An isoleucine on a surface helix sits in the middle of the site considered here, a hydrophobic side chain with acidic neighbours. It belongs to the target, a RidA/YER057c/UK114 family protein, which is paired with a 63-residue minibinder. All structures and binding outcomes described here are computed predictions, and none comes from an assay.

Target sequence: MNIQRMQTNDRLSGAVSFGELVFLSGQVPTNRSLDVAGQTIEVLAKIDSLLAEAGSDRNRLLSAQIWLKNIEQDFAAMNQEWINWLPQDCAPARATVEARLASGDVLVEIMVIAARAS

Starting binder: SNRSPQEIRQAQGIIRALEAQARDSERKAAQARRDGDLREARRLEGLVRQIKKVIANLEEMIA

Modelled complex:
């Protein structure tokens, strides 16, 4: 099985495919002035774009890890945008936890694993 | 602008994904209104407004 890497720099790849699996790096918003709903919307769109580049899509999610800077405050708003984005009957295995993120302005980070489309 | 061609291409891909989501949400909002589910219709219309705000911010970033 071949390893393919997309959007690679000297520290990470945005996406890595191995066989039928696609691993995305944790996605954070570029526009960090938005509230958690806006940041989540942008992050999920980044995930869409990377999944498409890797030959996958949001119907094929297997696993999601979500990190929130302030889980008590932001869980409901993040979760509403996740639900809005998710196709019917396509929910992945998911964990959501609180964590100190790489920048104080980052409210949400999402990392997914998906299956490649055949 | 100081944006590289790669950054512009990546942002354009994100905008296309957001536009698709906005169109889908608009269709669902219209269906909810036809079904008389005004609460859901208003929720989806609010989502469309949020998506358009994110698009506008990204377009400004790559202008």
């Amino acid at each position: 099985m071949n390893i393919q890497r997309m959007q690679t720099n000297d520290r990470l790849s945005g996406a890595v495919s191995f066989g039928e699996l696609v691993f995305l790096s944790g996605q954070v918003p570029t526009n960090r002035s938005l509230d958690v709903a806006g940041q989540t919307i942008e992050v999920l769109a980044k995930i869409d774009s990377l999944l498409a580049e890797a030959g996958s899509d949001r119907n094929r999610l297997l696993s999601a890890q979500i990190w929130l800077k302030n889980i008590e405050q932001d869980f409901a708003a993040m979760n509403q945008e996740w639900i809005n984005w998710l196709p019917q009957d396509c929910a992945p295995a998911r964990a959501t936890v609180e964590a100190r993120l790489a920048s104080g302005d980052v409210l949400v980070e999402i990392m997914v694993i998906a299956a490649r489309a055949s | 602008s100081n944006r590289s061609p790669q950054e512009i291409r990546q942002a354009q891909g994100i905008i296309r994904a957001l536009e698709a989501q906005a169109r889908d949400s608009e269709r669902k909002a219209a269906q909810a209104r036809r079904d008389g589910d005004l609460r859901e219709a208003r929720r989806l219309e609010g989502l469309v407004r949020q998506i358009k705000k994110v698009i506008a911010n990204l377009e400004e970033m790559i202008a």

At the start, binder L18, Q50 and V54 gather around that isoleucine, target I41. The binder's first helix also lays I14 and A17 across target A45, while its second reaches from target N84 to the loop carrying T30 and N31. Each round makes mutations in the binder and compares the variant with the parent, the best design so far.

Round 1. What do Q50T and N57Q do in the second helix?

Result: The variant scores below the parent and is set aside. Threonine keeps the contact with target I41, and Q57 adds a hydrogen bond to target N31. However, binder V54 loses its packing against target G38 and I41, which may cost more than the new bond returns.

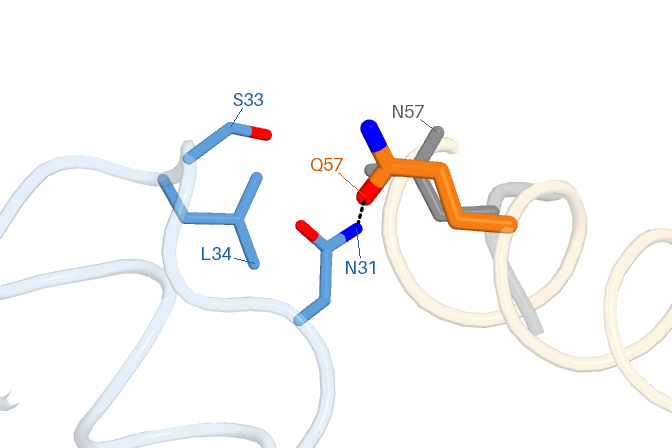
N57Q is shown near target N31, S33 and L34, with the old side chain gray, the new one orange and target residues blue. The close-ups each come from a single predicted structure, whose polar contacts are dashed; only those that persist from model to model count as bonds in the text.

Round 2. How do the aromatic substitutions L47Y and Q50W fare?

Result: The pair is far inferior by the score and is dropped. In the parent, L47 rests on target N84 and Q50 on target I41, but the variant cannot be placed reliably. The rings may crowd this face of the second helix, though there are no dependable contacts to confirm it.

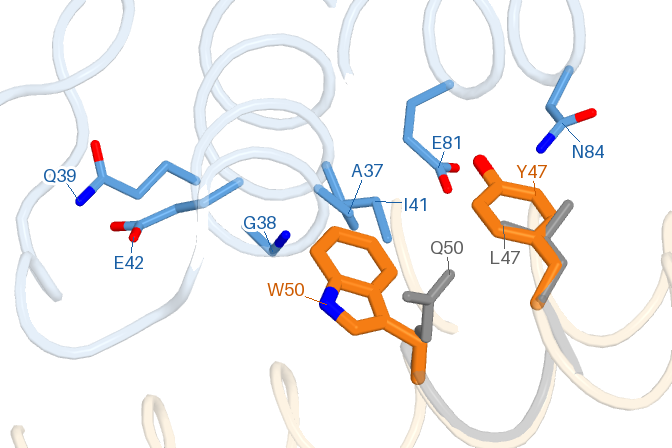
L47Y and Q50W are laid onto the parent's pose near target A37, I41, E81 and N84.

Round 3. What happens with Q50R alone?

Result: It scores above the parent and is carried forward. Glutamine lay against target I41, whereas the longer, positively charged arginine forms a salt bridge with target E81. That pairing probably explains the gain, which comes even though binder N57 loosens from target N31.

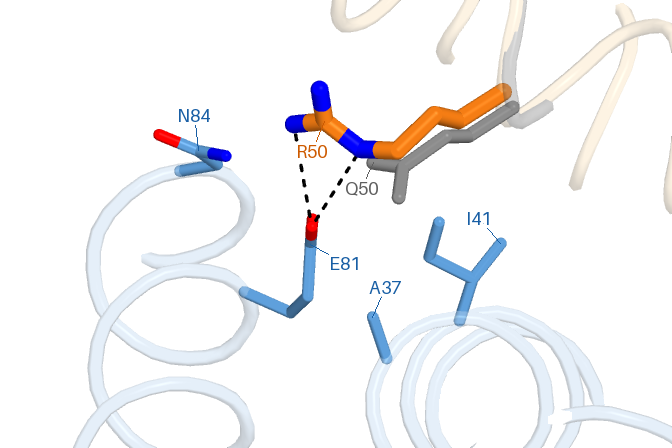
Q50R is shown with target A37, I41, E81 and N84.

Round 4. What follows from I14M in the first helix together with R50N?

Result: These mutations are expected to reduce affinity, so the parent stays. Methionine covers target A45 and K46 as isoleucine did, but the short, neutral N50 gives up the salt bridge and only grazes the target. Binder Q10, A17 and L18 also lose interactions with target Q7, A45 and I41, respectively. The missing charge pair is a likely cause, although I14M may contribute.

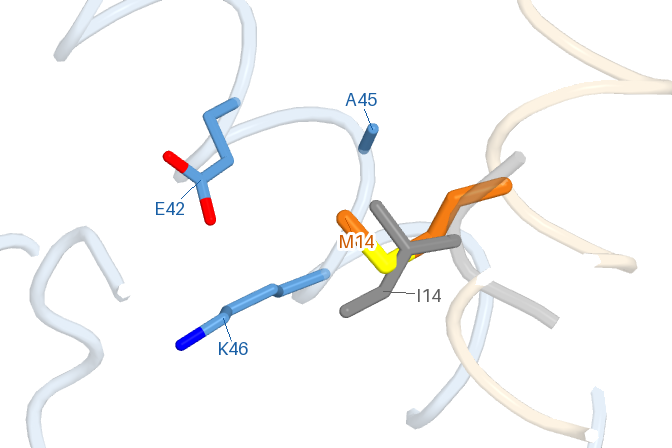
I14M is shown with target E42, A45 and K46.

Round 5. How does M61L, near the end of the second helix, compare?

Result: It scores about level with the parent, which keeps M61. Methionine touches target T30 and N31, while the shorter leucine retains only N31. The contact from this position to target T30 therefore seems to matter little.

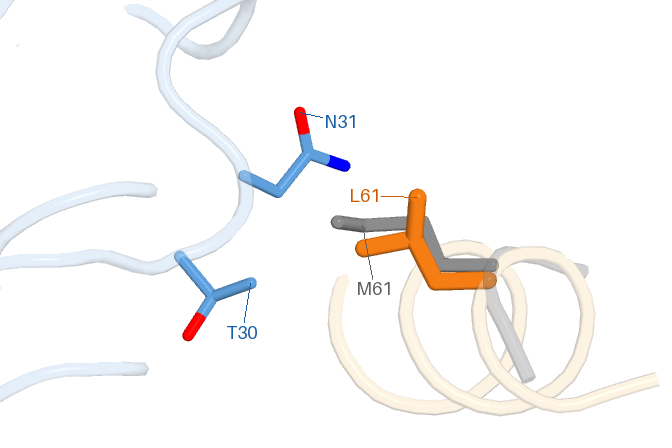
M61L is shown beside target T30 and N31.

Round 6. What is the effect of A17W and N57Y, one on each helix?

Result: The variant scores far below the parent and is discarded. W17 leaves target A45, where alanine sat, for target D48, S49 and A52. Y57 settles against target N31 and L34, which asparagine only skimmed. These contacts do not readily explain the loss, and they show that touching more surface need not help.

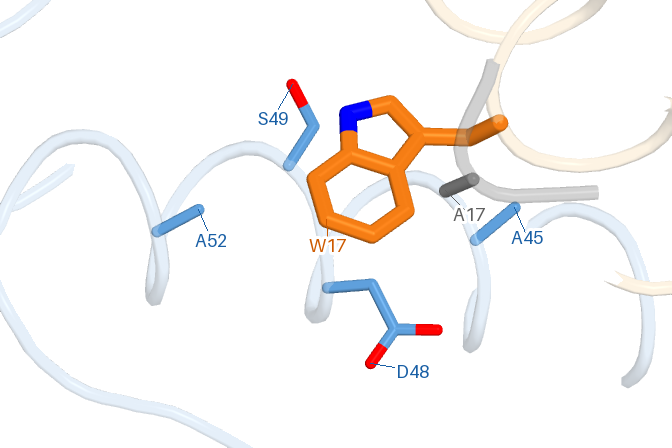
A17W is shown with target A45, D48, S49 and A52.

Round 7. What comes of the hydrophobic exchanges L47M and I51V in the second helix?

Result: By the score the variant is inferior, and neither mutation is kept. Methionine meets target N84 just as leucine did, and V51 rests on target I41, which the original isoleucine hardly reached. The contacts offer no clear reason for the decline.

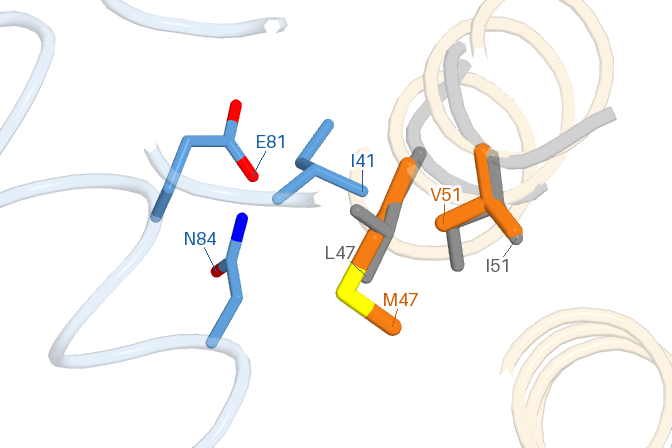
L47M and I51V are shown with target I41, E81 and N84.

Round 8. How does the second helix respond to R43A with V54T?

Result: The pair is expected to reduce affinity sharply, and the parent stands. No reliable arrangement of the complex emerges. In the parent, R43 donates a hydrogen bond to target N84, and V54 nestles among target L34, G38, I41 and E42. Alanine cannot make that bond, and threonine would bring a hydroxyl into a largely nonpolar contact. This round cannot separate the two effects.

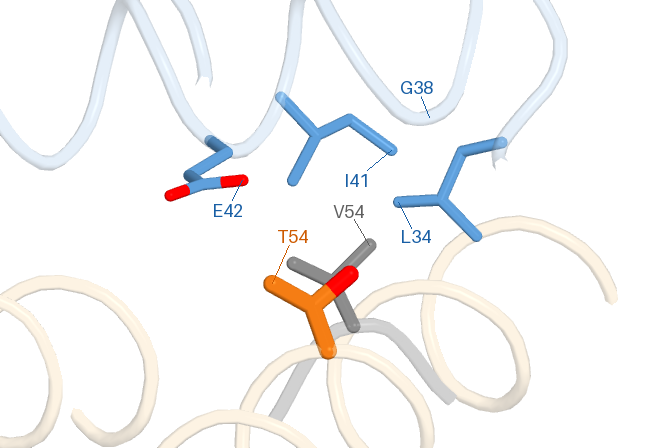
V54T is shown among target L34, G38, I41 and E42.

Round 9. What does L18I, a swap between isomers in the first helix, do?

Result: It scores far below the parent, so L18 remains. Leucine lies across target I41 and A45, whereas the isoleucine variant has no trustworthy docked position. Because size and hydrophobicity hardly change, shape is the likely issue: isoleucine branches closer to the backbone, which may suit both this surface and the helix less well.

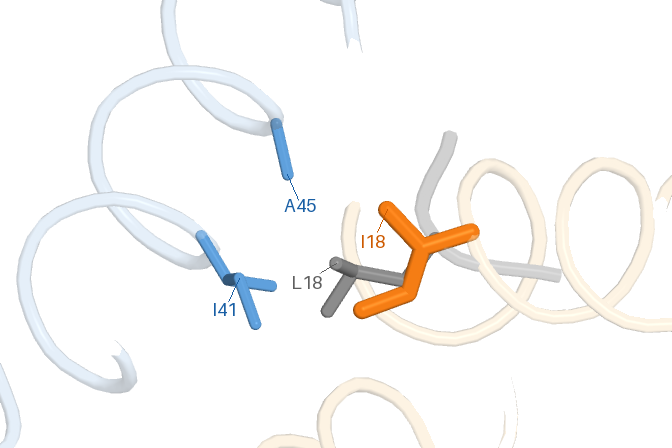
L18I is shown with target I41 and A45.

Round 10. What happens with R43S alone?

Result: Predicted affinity is essentially unchanged, and the parent retains R43. Serine loses the hydrogen bond to target N84 and finds no lasting partner, so that bond appears dispensable. This shifts suspicion in round 8 toward V54T, although serine is not an exact stand-in for alanine.

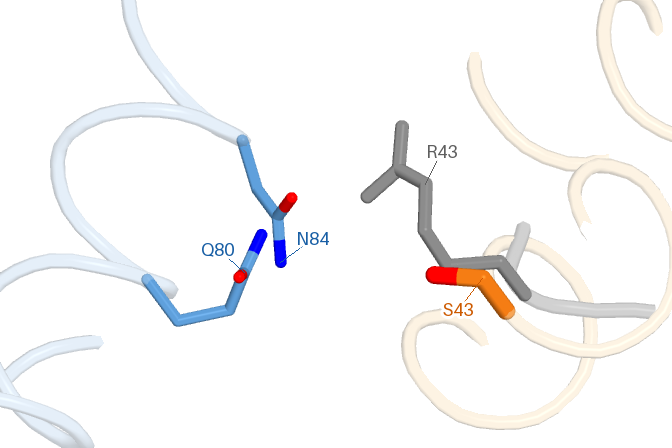
R43S is shown near target Q80 and N84.

Round 11. How do Q10H and I14R fare in the first helix?

Result: They are far inferior by the score and are left behind. The parent's Q10 hydrogen-bonds to target Q7, and its I14 lies on target A45 and K46. The variant's placement is too uncertain to assign contacts. Repulsion between R14 and target K46 is plausible, but so is a cost from replacing the glutamine.

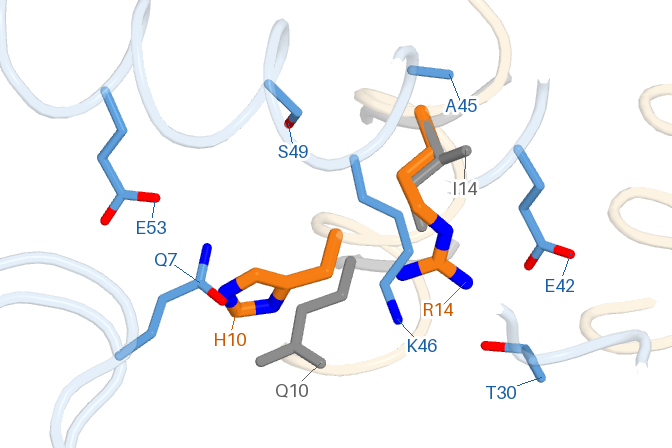
Q10H and I14R are shown with target Q7, E42, A45 and K46.

Round 12. What do A11L and Q21W do along the same helix?

Result: The variant scores far above the parent and replaces it. A11 had no persistent contact, but leucine reaches target T30. Q21 only brushed target R58, N84 and W85, whereas tryptophan sits against target I41, L44, N84 and W85. Binder I51 and N57 also close onto target I41 and L34, respectively. Covering a hydrophobic patch with the broad indole ring is an attractive explanation, though the credit belongs to the pair.

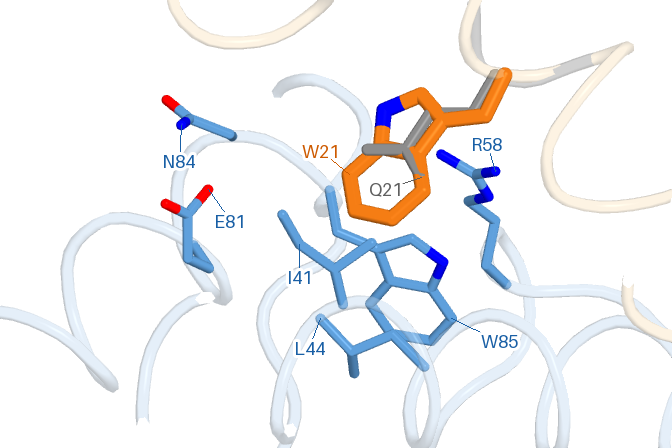
Q21W is shown with target I41, L44, N84 and W85.

Round 13. What is the effect of G13R in the first helix combined with R50Y?

Result: This combination is expected to reduce affinity greatly and is not adopted. R13 stays at the fringe, much like glycine. Y50 hydrogen-bonds to target D35 and leans on target A37, G38 and I41, but the salt bridge to target E81 disappears, as does the packing of binder N57 on target L34. As in round 4, losing the charge pair is a reasonable suspect, though it is not isolated.

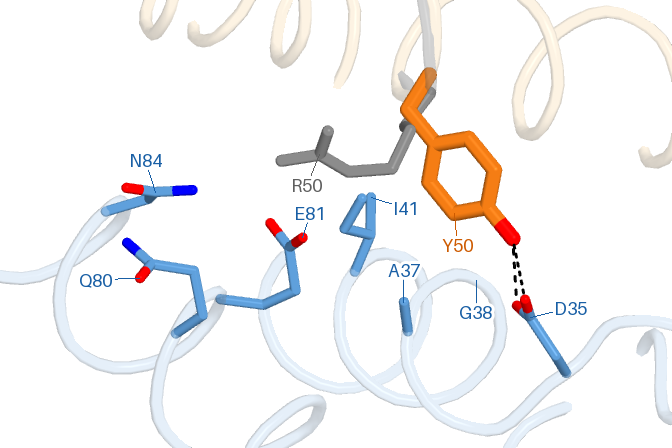
R50Y is shown with target D35, A37, G38, I41 and E81.

Round 14. How do R3L, in the binder's opening loop, and I14E compare with the parent?

Result: The variant scores about the same, so the parent is unchanged. Position 3 has no stable target contact with either side chain. E14 gives up target A45 and forms a salt bridge with target K46, but also lies against the like-charged target E42. Binder I51 slips off target I41. The gains and losses may roughly cancel.

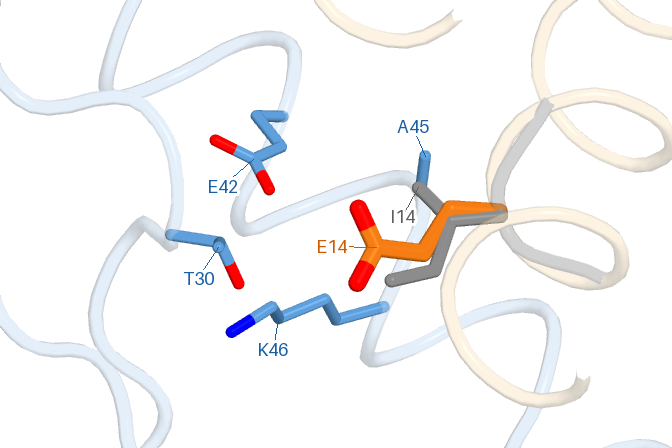
I14E is shown with target T30, E42, A45 and K46.

Round 15. What follows from A17I with N57G?

Result: The pair is superior by the score, and both mutations are kept. I17 holds alanine's contact with target A45 and extends to target D48 and S49. G57 gives up packing on target N31 and L34, and binder W21 eases away from target N84. Unlike tryptophan in round 6, isoleucine broadens the contact without leaving target A45. That may be the advantage, but position 57 also differs between those rounds.

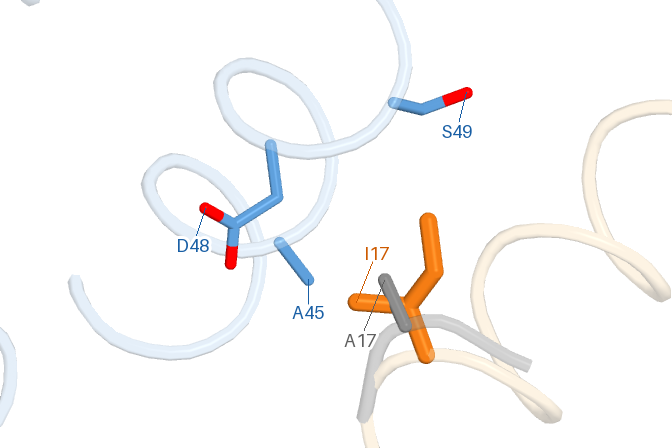
A17I is shown with target A45, D48 and S49.

Round 16. What do W21H and V54I do together?

Result: They score far below the parent and are not retained. The smaller, more polar histidine makes no lasting contact where tryptophan covered target I41, L44 and W85. I54 keeps target L34, G38 and I41 but loses target E42, while binder R50 gains packing on target A37 and I41. Uncovering the hydrophobic patch probably hurts, and extra bulk at position 54 may add to the cost.

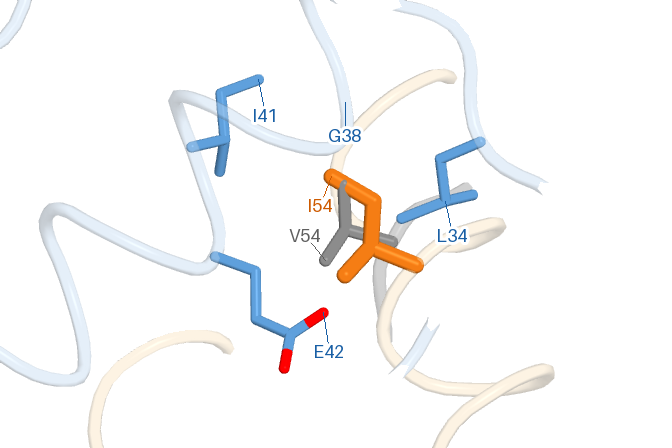
V54I is shown among target L34, G38, I41 and E42.

The best design overall comes from round 15. It carries A11L, A17I, Q21W, Q50R and N57G, scores far above the start, and has a confidently predicted interface.

Final binder: SNRSPQEIRQLQGIIRILEAWARDSERKAAQARRDGDLREARRLEGLVRRIKKVIAGLEEMIA

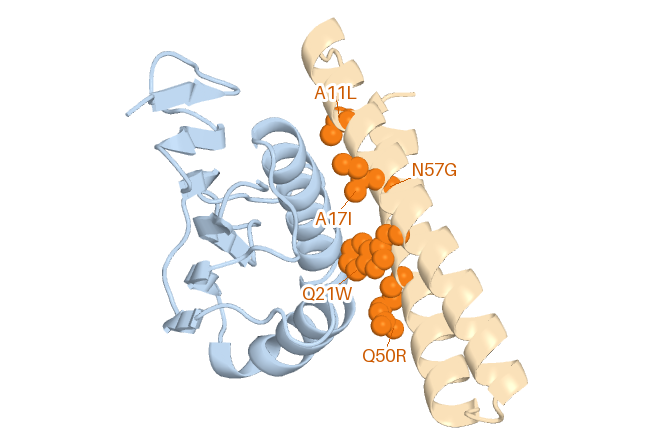
The final complex is shown with the target pale blue, the binder pale orange and the side chains that differ from the start as orange spheres.

For this target, the predictions favor a close hydrophobic fit around its I41, with a salt bridge alongside. On the binder's first helix, that means leucine at 18 over target I41 and A45, and tryptophan at 21 over target I41, L44 and W85. Leucine at 11 and isoleucine at 17 extend the surface, though, like W21, each was favored as part of a pair. On the second helix, the predictions favor arginine at 50 facing target E81 and a compact valine at 54 over target G38, with binder L47 and I51 left in place. Binder positions 3, 14, 43 and 61 each tolerate at least one alternative.

The clearest change to avoid is isoleucine at binder position 18. Paired mutations also counsel against neutral replacements for R50, histidine at 21, threonine or isoleucine at 54, arginine at 14 near target K46, and aromatic rings at 17 and 57 or at 47 and 50. Added bulk appears to help predicted binding only where the target offers a surface of matching shape and chemistry.